Nanobody mutations against a DUF2147 domain from Shimia thalassica

The most distinctive residue of this site is an aspartate in a proline-aspartate-threonine loop, a negative charge beside a largely nonpolar stretch of strands. The target is a DUF2147 domain-containing protein from Shimia thalassica, and the binder is a nanobody. All structures and binding effects here were computed, not measured.

Target: MKTALRSVAIAATILTAGLAQADILGTWRTEPSDGATLDVKIAACGDALCGHVVDVNGGADASLIGTQIIKGMTGSDAAGYSGGQIFAPDTGKWYRSKISRSGNNISVSGCVAGGLICRSQIWTTR

Starting nanobody: QVQLVESGGGLVQAGDSLRLACAASGITFSDYSIGWFRQAPGKEREYIARISSSGGITYYADSVKGRYTISRDNAKNTAYLQMNSLKPEDTANYYCAAKDRKGPSLFFDEYDYWGQGTQVTVSS

Predicted structure:
């Protein structure tokens, strides 16, 4: 009679902390301008956040769908989002941008003069 | 060369009506939204009305809503501002401006082209 030795494998459970997802991920609606709005999807792109137009409303040009309007944005809700740029289709220009979250809204800025002169919009979750 | 030329201003009495026109040349007018602005002496420029490039969508500031009507005739390259029930507070230089219809204004009201203005004076 041969007695088989049973090896007990100890499975190491690796607990991976879920990666904190930027709270600004998702689809956001711009402030109305002459009744027109854009729906912008913010998503991860490499090590940064990007934003693309996914819908247009109120007579905005449908050719804007697919246009990238946010690039290079980094940060968190606690520290704010910065280092990125935002494209304004109405001016055809990229602006230095910051984003901050407040509840169900985000404040999105476009800045000129090296960041000294800024205007902001409040975008709402879609 | 692009030009926007306002006309139809003048001196009127309170309660009167005026119709302003903004005639455009040197652009494909149907590609542009048109805004109307006014500026009284010593005050900031006020955005008062806008019409989309097709004419299907309009906006009015609260100060003029119900009294002013913006319209456009793309065949004539002209936008209009009908101003009814005029008040002394409506006294200003009125400017039209044009911007590409690409999308809503996000941060800066950077109109591509501006008119020279037309004076409207409303006496009591």
């Amino acid at each position: 009679m041969k007695t088989a030795l049973r090896s007990v494998a100890i499975a190491a459970t690796i607990l991976t902390a879920g990666l904190a997802q930027a709270d600004i991920l998702g689809t956001w609606r711009t402030e109305p301008s002459d009744g027109a709005t854009l729906d912008v999807k913010i998503a991860a792109c490499g090590d940064a956040l990007c934003g693309h137009v996914v819908d247009v409303n109120g007579g905005a040009d449908a050719s804007l769908i697919g246009t990238q309007i946010i690039k290079g944005m980094t940060g968190s809700d606690a520290a704010g989002y910065s280092g990125g740029q935002i494209f304004a289709p109405d001016t055809g220009k990229w602006y230095r941008s910051k984003i901050s979250r407040s509840g169900n809204n985000i404040s999105v800025s476009g800045c000129v003069a090296g960041g000294l002169i800024c205007r902001s919009q409040i975008w709402t979750t879609r | 060369q692009v030009q926007l030329v306002e006309s139809g201003g003048g001196l009127v009495q309170a309660g009167d009506s005026l119709r302003l026109a903004c005639a455009a040349s040197g652009i494909t007018f149907s590609d542009y939204s048109i805004g109307w602005f006014r500026q009284a002496p010593g005050k900031e420029r006020e955005y008062i009305a806008r019409i989309s490039s097709s004419g299907g969508i309009t906006y009015y500031a609260d100060s003029v809503k119900g009294r002013y009507t913006i319209s456009r005739d793309n065949a004539k390259n002209t936008a209009y501002l009908q101003m009814n029930s005029l008040k002394p507070e409506d006294t200003a230089n009125y400017y039209c401006a044009a911007k590409d219809r690409k999308g809503p204004s996000l941060f800066f009201d950077e109109y591509d082209y501006w008119g020279q203005g037309t004076q409207v004076t409303v006496s009591s």

Numbering runs sequentially along each chain, without an antibody scheme. That aspartate is the target's Asp90, and the binder's CDR3 supplied most of the starting contacts. Every mutation below is in the binder.

1. Consider Lys99→Tyr/Leu106→Phe, both in CDR3. Predicted affinity fell relative to the starting design. Lys99 had formed a salt bridge with the target's Asp90, while Leu106 lay against target Thr30, Ala88 and Gln121. The mutant had no reliable pose, so lost charge and added bulk both remained suspects.

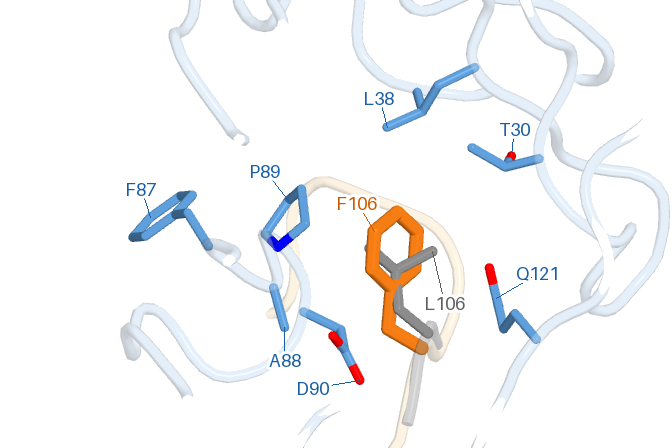
Leu106→Phe near Thr30, Ala88 and Gln121, with the old side chain gray, the new one orange and target residues blue. Only one of the repeated predictions is pictured each time, with dashes for its possible hydrogen bonds; the description keeps to bonds found in a majority of the models.

2. With Arg50→Val/Phe108→Ile, expected affinity dropped below the running best. Arg50, in CDR2, had paired with the target's Asp34, and Phe108, in CDR3, had covered target Tyr95, Gly110, Val112 and Arg119. Valine carries no charge and isoleucine has no flat ring, but their effects could not be separated, and the pose was uncertain.

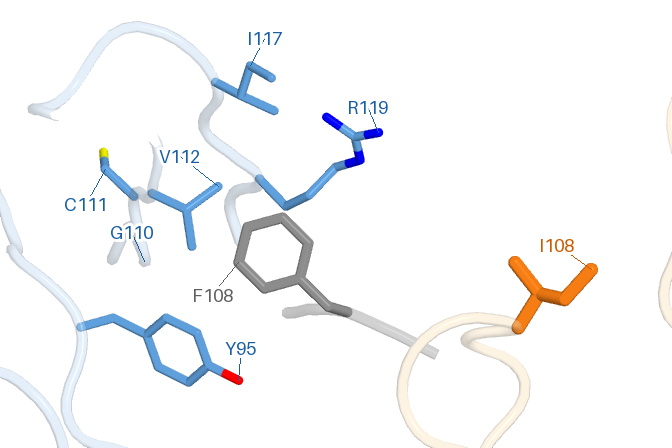
Phe108→Ile laid onto the earlier design's pose, near target Tyr95, Val112 and Arg119.

3. The Ser105→Thr/Leu106→Ile mutant underperformed the running best in predicted binding. Both CDR3 positions had made backbone hydrogen bonds to the target's Gln121, and Ser105 also to its Ser33. The new side chains branch close to the backbone and might have disturbed that geometry, though no dependable pose showed it.

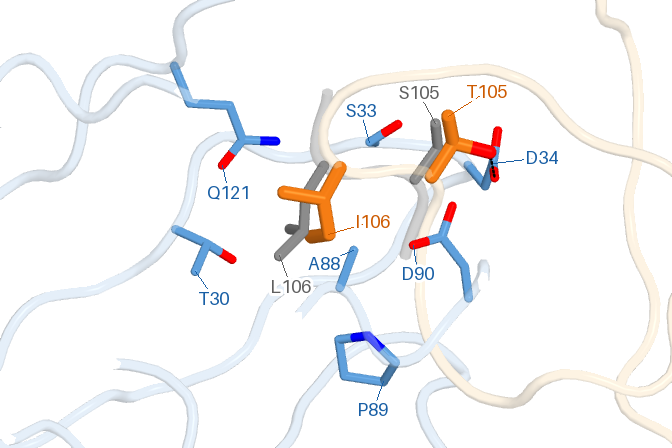
Ser105→Thr/Leu106→Ile near target Thr30, Ser33, Ala88 and Gln121.

4. Quick pass on Ser105→Thr alone: it helped predicted binding and became the running best. Threonine kept the backbone bonds to target Ser33 and Gln121. Binder Lys102 traded contact with the target's Pro89 for a backbone bond to Asp61, and binder Phe108 reached target Ile117, so the loop may have settled better. This pointed to Ile106 as the liability in mutant 3.

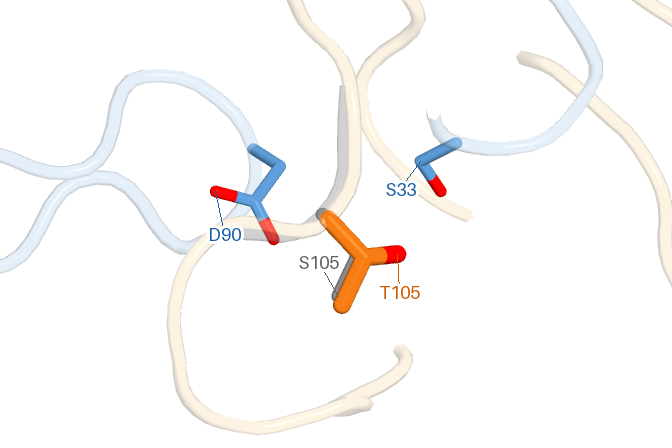
Ser105→Thr beside target Ser33 and Asp90.

5. Versus the running best, Arg101→Gln was predicted to bind about equally well, and it was not kept. This CDR3 arginine had by then only grazed the target's Asp61, so there was probably little to lose. Glutamine made no lasting contact, while binder Phe108 picked up target Cys118.

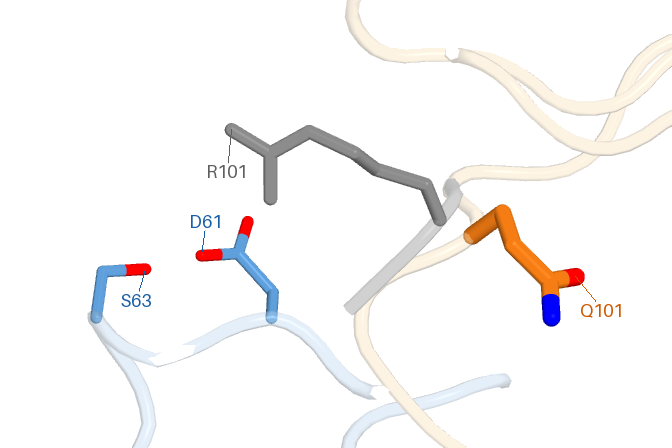
Arg101→Gln near target Asp61 and Ser63.

6. The computed effect of Arg50→Tyr was weaker binding. Like valine earlier, tyrosine could not replace the salt bridge to the target's Asp34. That suggested the charge was useful at this stage, although the mutant could not be placed with confidence.

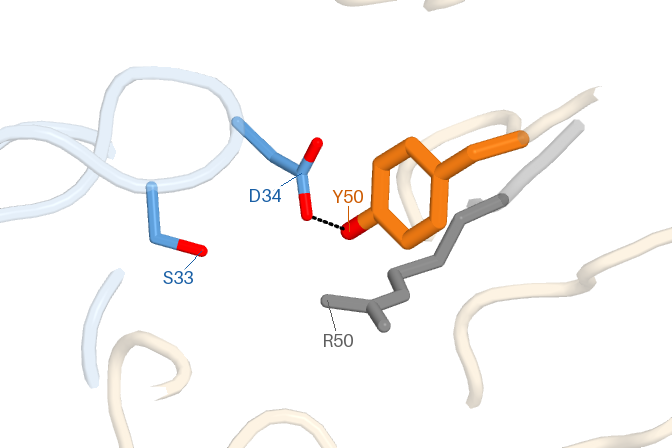
Arg50→Tyr beside target Ser33 and Asp34.

7. Consider Phe107→Glu. Predicted affinity fell far below the running best. The CDR3 ring had rested on the target's Ile86, Tyr95, Val108, Ser109, Gly110 and Arg119. No clear pose emerged, but burying a carboxylate on this largely nonpolar surface would plausibly be costly, even with an arginine nearby.

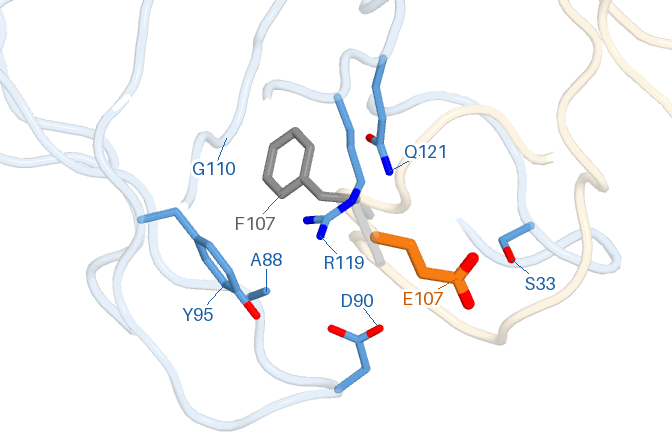
Phe107→Glu near target Tyr95, Gly110 and Arg119.

8. When the binder carried Glu110→Lys, its modelled affinity fell. This CDR3 glutamate had touched the target's Thr91 and formed a salt bridge with its Lys93. Reversing the charge presumably turned attraction into repulsion, though the new pose was unresolved.

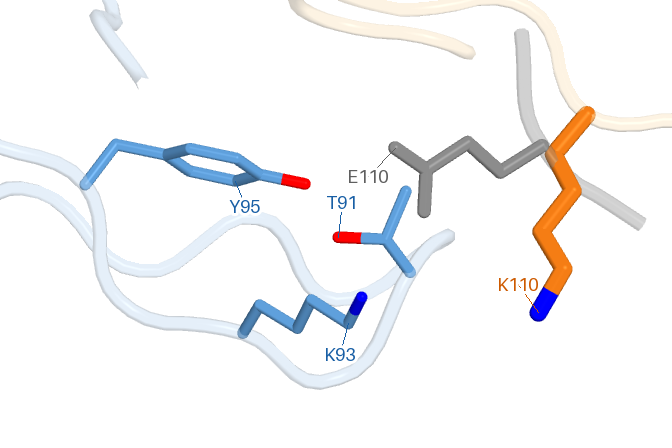
Glu110→Lys near target Thr91, Lys93 and Tyr95.

9. The Gly103→Val/Pro104→Phe mutant trailed the running best in predicted binding. In CDR3, Gly103 had only brushed target Leu64 and Asp90, whereas Pro104 nestled against Ser33, Ala36, Thr37 and Leu38. Losing proline's compact, rigid ring could have hurt, but with paired mutations and a doubtful pose, neither could be singled out.

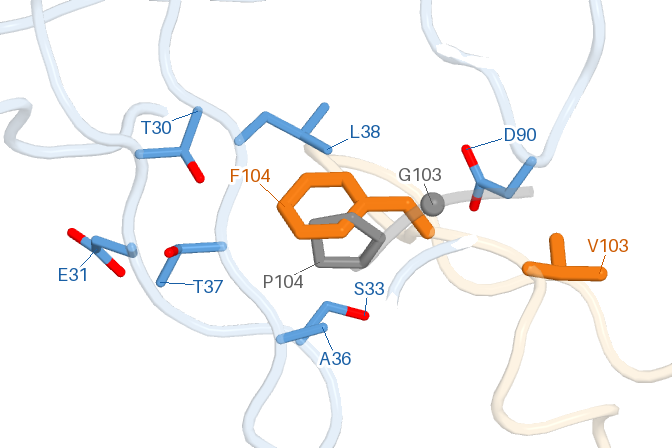
Gly103→Val/Pro104→Phe near target Ser33, Ala36, Leu38 and Asp90.

10. Quick pass on Lys102→Val/Leu106→Lys: it badly hurt predicted binding. Lys102 had bonded to the backbone of target Asp61 and touched Leu64, while Leu106 sat against Thr30 and Ala88. A charge in leucine's snug spot seemed a likely problem, but valine may have contributed, and there was no trustworthy pose to inspect.

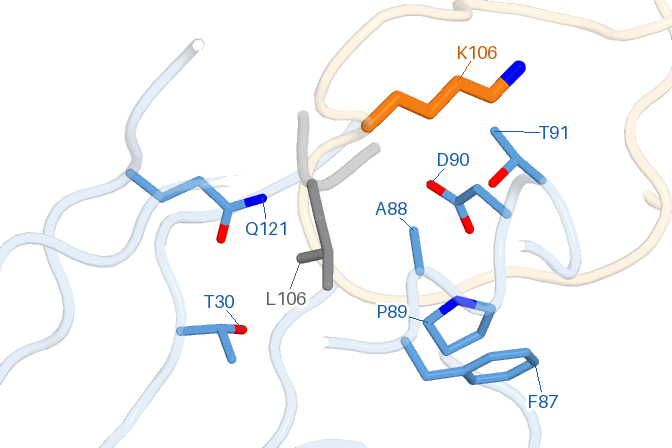
Leu106→Lys near target Thr30, Ala88 and Pro89.

11. Versus the running best, Lys99→Tyr/Pro104→Met was predicted to be a much weaker binder. It gave up both the charge facing target Asp90 and the proline against Ala36 and Leu38, and it found no convincing pose. Both positions had figured in earlier losses, always alongside another mutation, so the blame stayed shared.

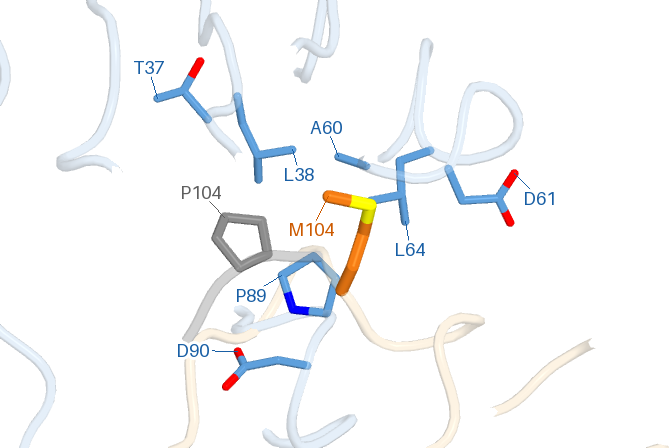
Pro104→Met laid onto the earlier design's pose, near target Thr37, Leu38 and Ala60.

12. The computed effect of Gly103→Ile was much stronger binding, making it the running best. Where glycine had hardly touched, isoleucine packed against the target's Asp61, Leu64, Pro89 and Asp90, apparently filling a gap between loops and helix. Binder Ser53 and Arg101 gained hydrogen bonds to target Asp34, while Arg50 lost its salt bridge, which was evidently dispensable here. Binder Pro104 also slipped away from target Ser33 and Thr37. Since position 103 accepted a branched side chain, Phe104 became the likelier problem in mutant 9.

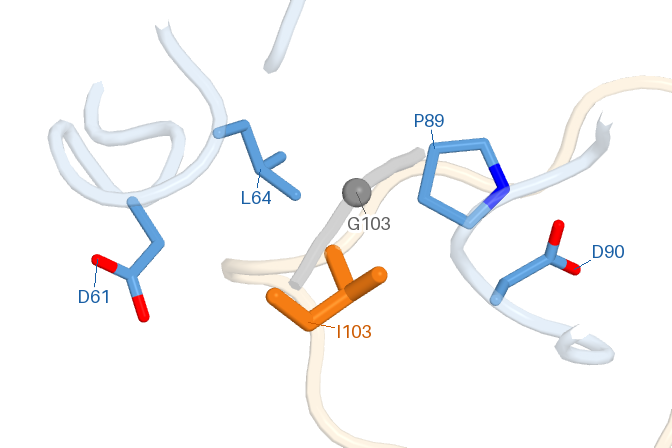
Gly103→Ile among target Asp61, Leu64, Pro89 and Asp90.

13. Consider Lys99→Ser/Lys102→Arg. Predicted affinity was lowered relative to the running best. Ser99 made no stable contact, so the salt bridge to target Asp90 disappeared, although binder Leu106 gained a backbone bond to that aspartate. Arg102 kept the backbone bond to target Asp61 but no longer packed against it.

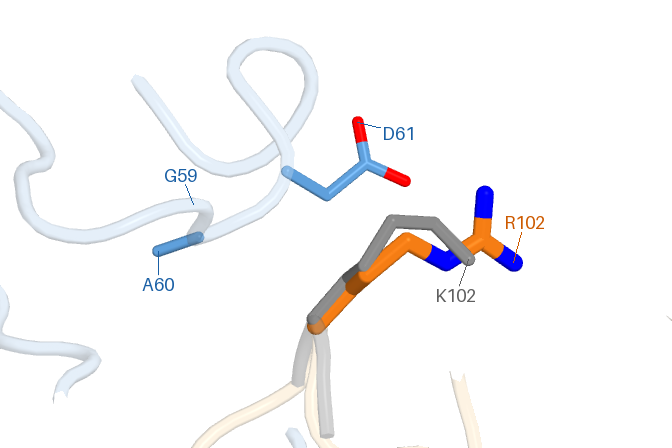
Lys102→Arg near target Gly59, Ala60 and Asp61.

14. With Thr105→Glu/Asp109→Glu, expected affinity rose, and this mutant became the running best. Glu105 made the same backbone bonds to target Ser33 and Gln121, and CDR3 position 109 had no steady contact before or after. The contacts did not explain the gain, and neither mutation was tested alone.

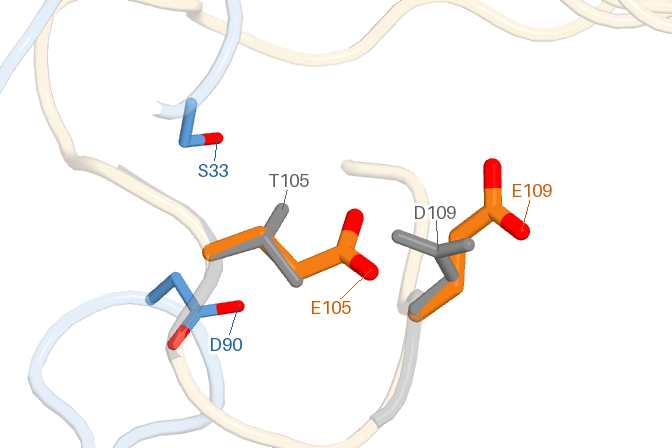
Thr105→Glu/Asp109→Glu with target Ser33 and Asp90.

15. The Phe108→Gln mutant fell short of the running best in predicted binding. Glutamine touched and hydrogen-bonded to the target's Tyr95 but lost the ring's packing on Gly110, Val112 and Arg119. Binder Phe107 also gained contact with Tyr95, yet these additions apparently could not replace the broad aromatic face.

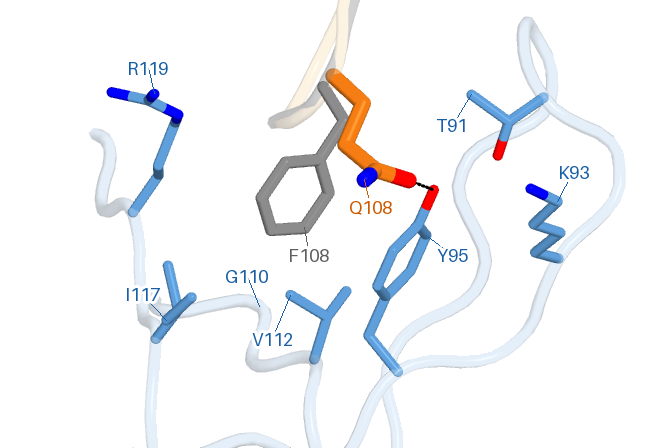
Phe108→Gln near target Tyr95, Gly110, Val112 and Arg119.

16. Quick pass on Lys102→Arg alone: it looked neutral for predicted binding and was not kept. Arginine preserved both the backbone bond and the packing with target Asp61. That made Ser99 the probable cause of the loss in mutant 13, although the background differed slightly.

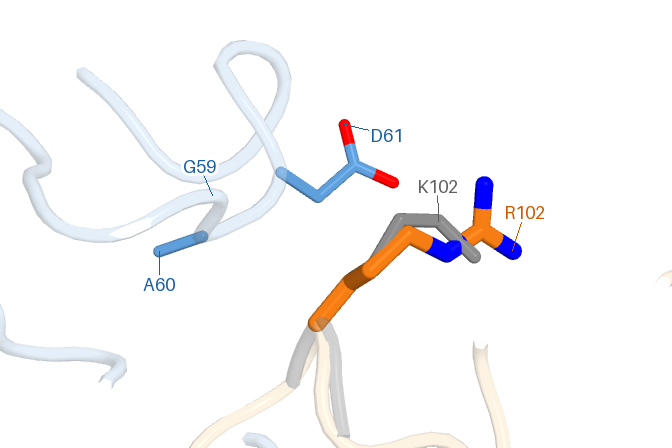
Lys102→Arg beside target Gly59, Ala60 and Asp61.

The best design overall was mutant 14, carrying Gly103→Ile/Ser105→Glu/Asp109→Glu relative to the start. It was predicted to bind far better than the starting nanobody, with a confidently modelled interface.

Final nanobody: QVQLVESGGGLVQAGDSLRLACAASGITFSDYSIGWFRQAPGKEREYIARISSSGGITYYADSVKGRYTISRDNAKNTAYLQMNSLKPEDTANYYCAAKDRKIPELFFEEYDYWGQGTQVTVSS

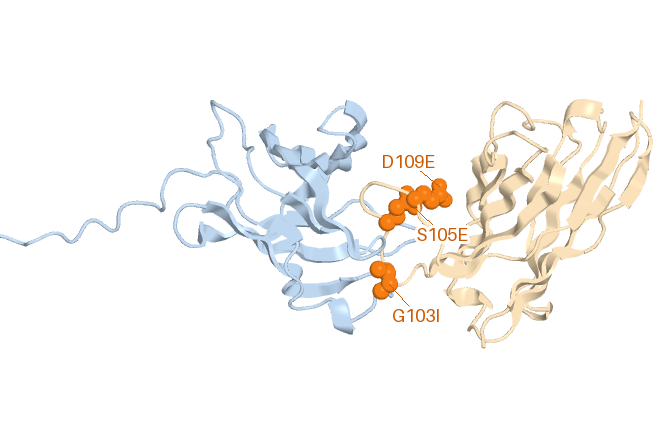
The final complex, with the target pale blue, the binder pale orange and side chains that differ from the start as orange spheres.

For this target, the predictions favored a hydrophobic CDR3 core: Ile103 against the target's Leu64 and Pro89, Leu106 against Thr30 and Ala88, and Phe107 and Phe108 across the strands around Gly110. Pro104 looked worth keeping, though it was only ever replaced in double mutants. Around that core they favored complementary charges, with binder Lys99 facing target Asp90 and binder Glu110 facing target Lys93.

Binder positions 102 and 105 bonded through their backbones and allowed some variety, with the best design carrying glutamate at both 105 and 109. The target's Asp34 appeared to want a polar partner, whether a salt bridge or hydrogen bonds. The predictions argued against polar or charged replacements for the two phenylalanines, reversing the charge at 110 and, less directly, replacing Leu106 or removing the charge at 99.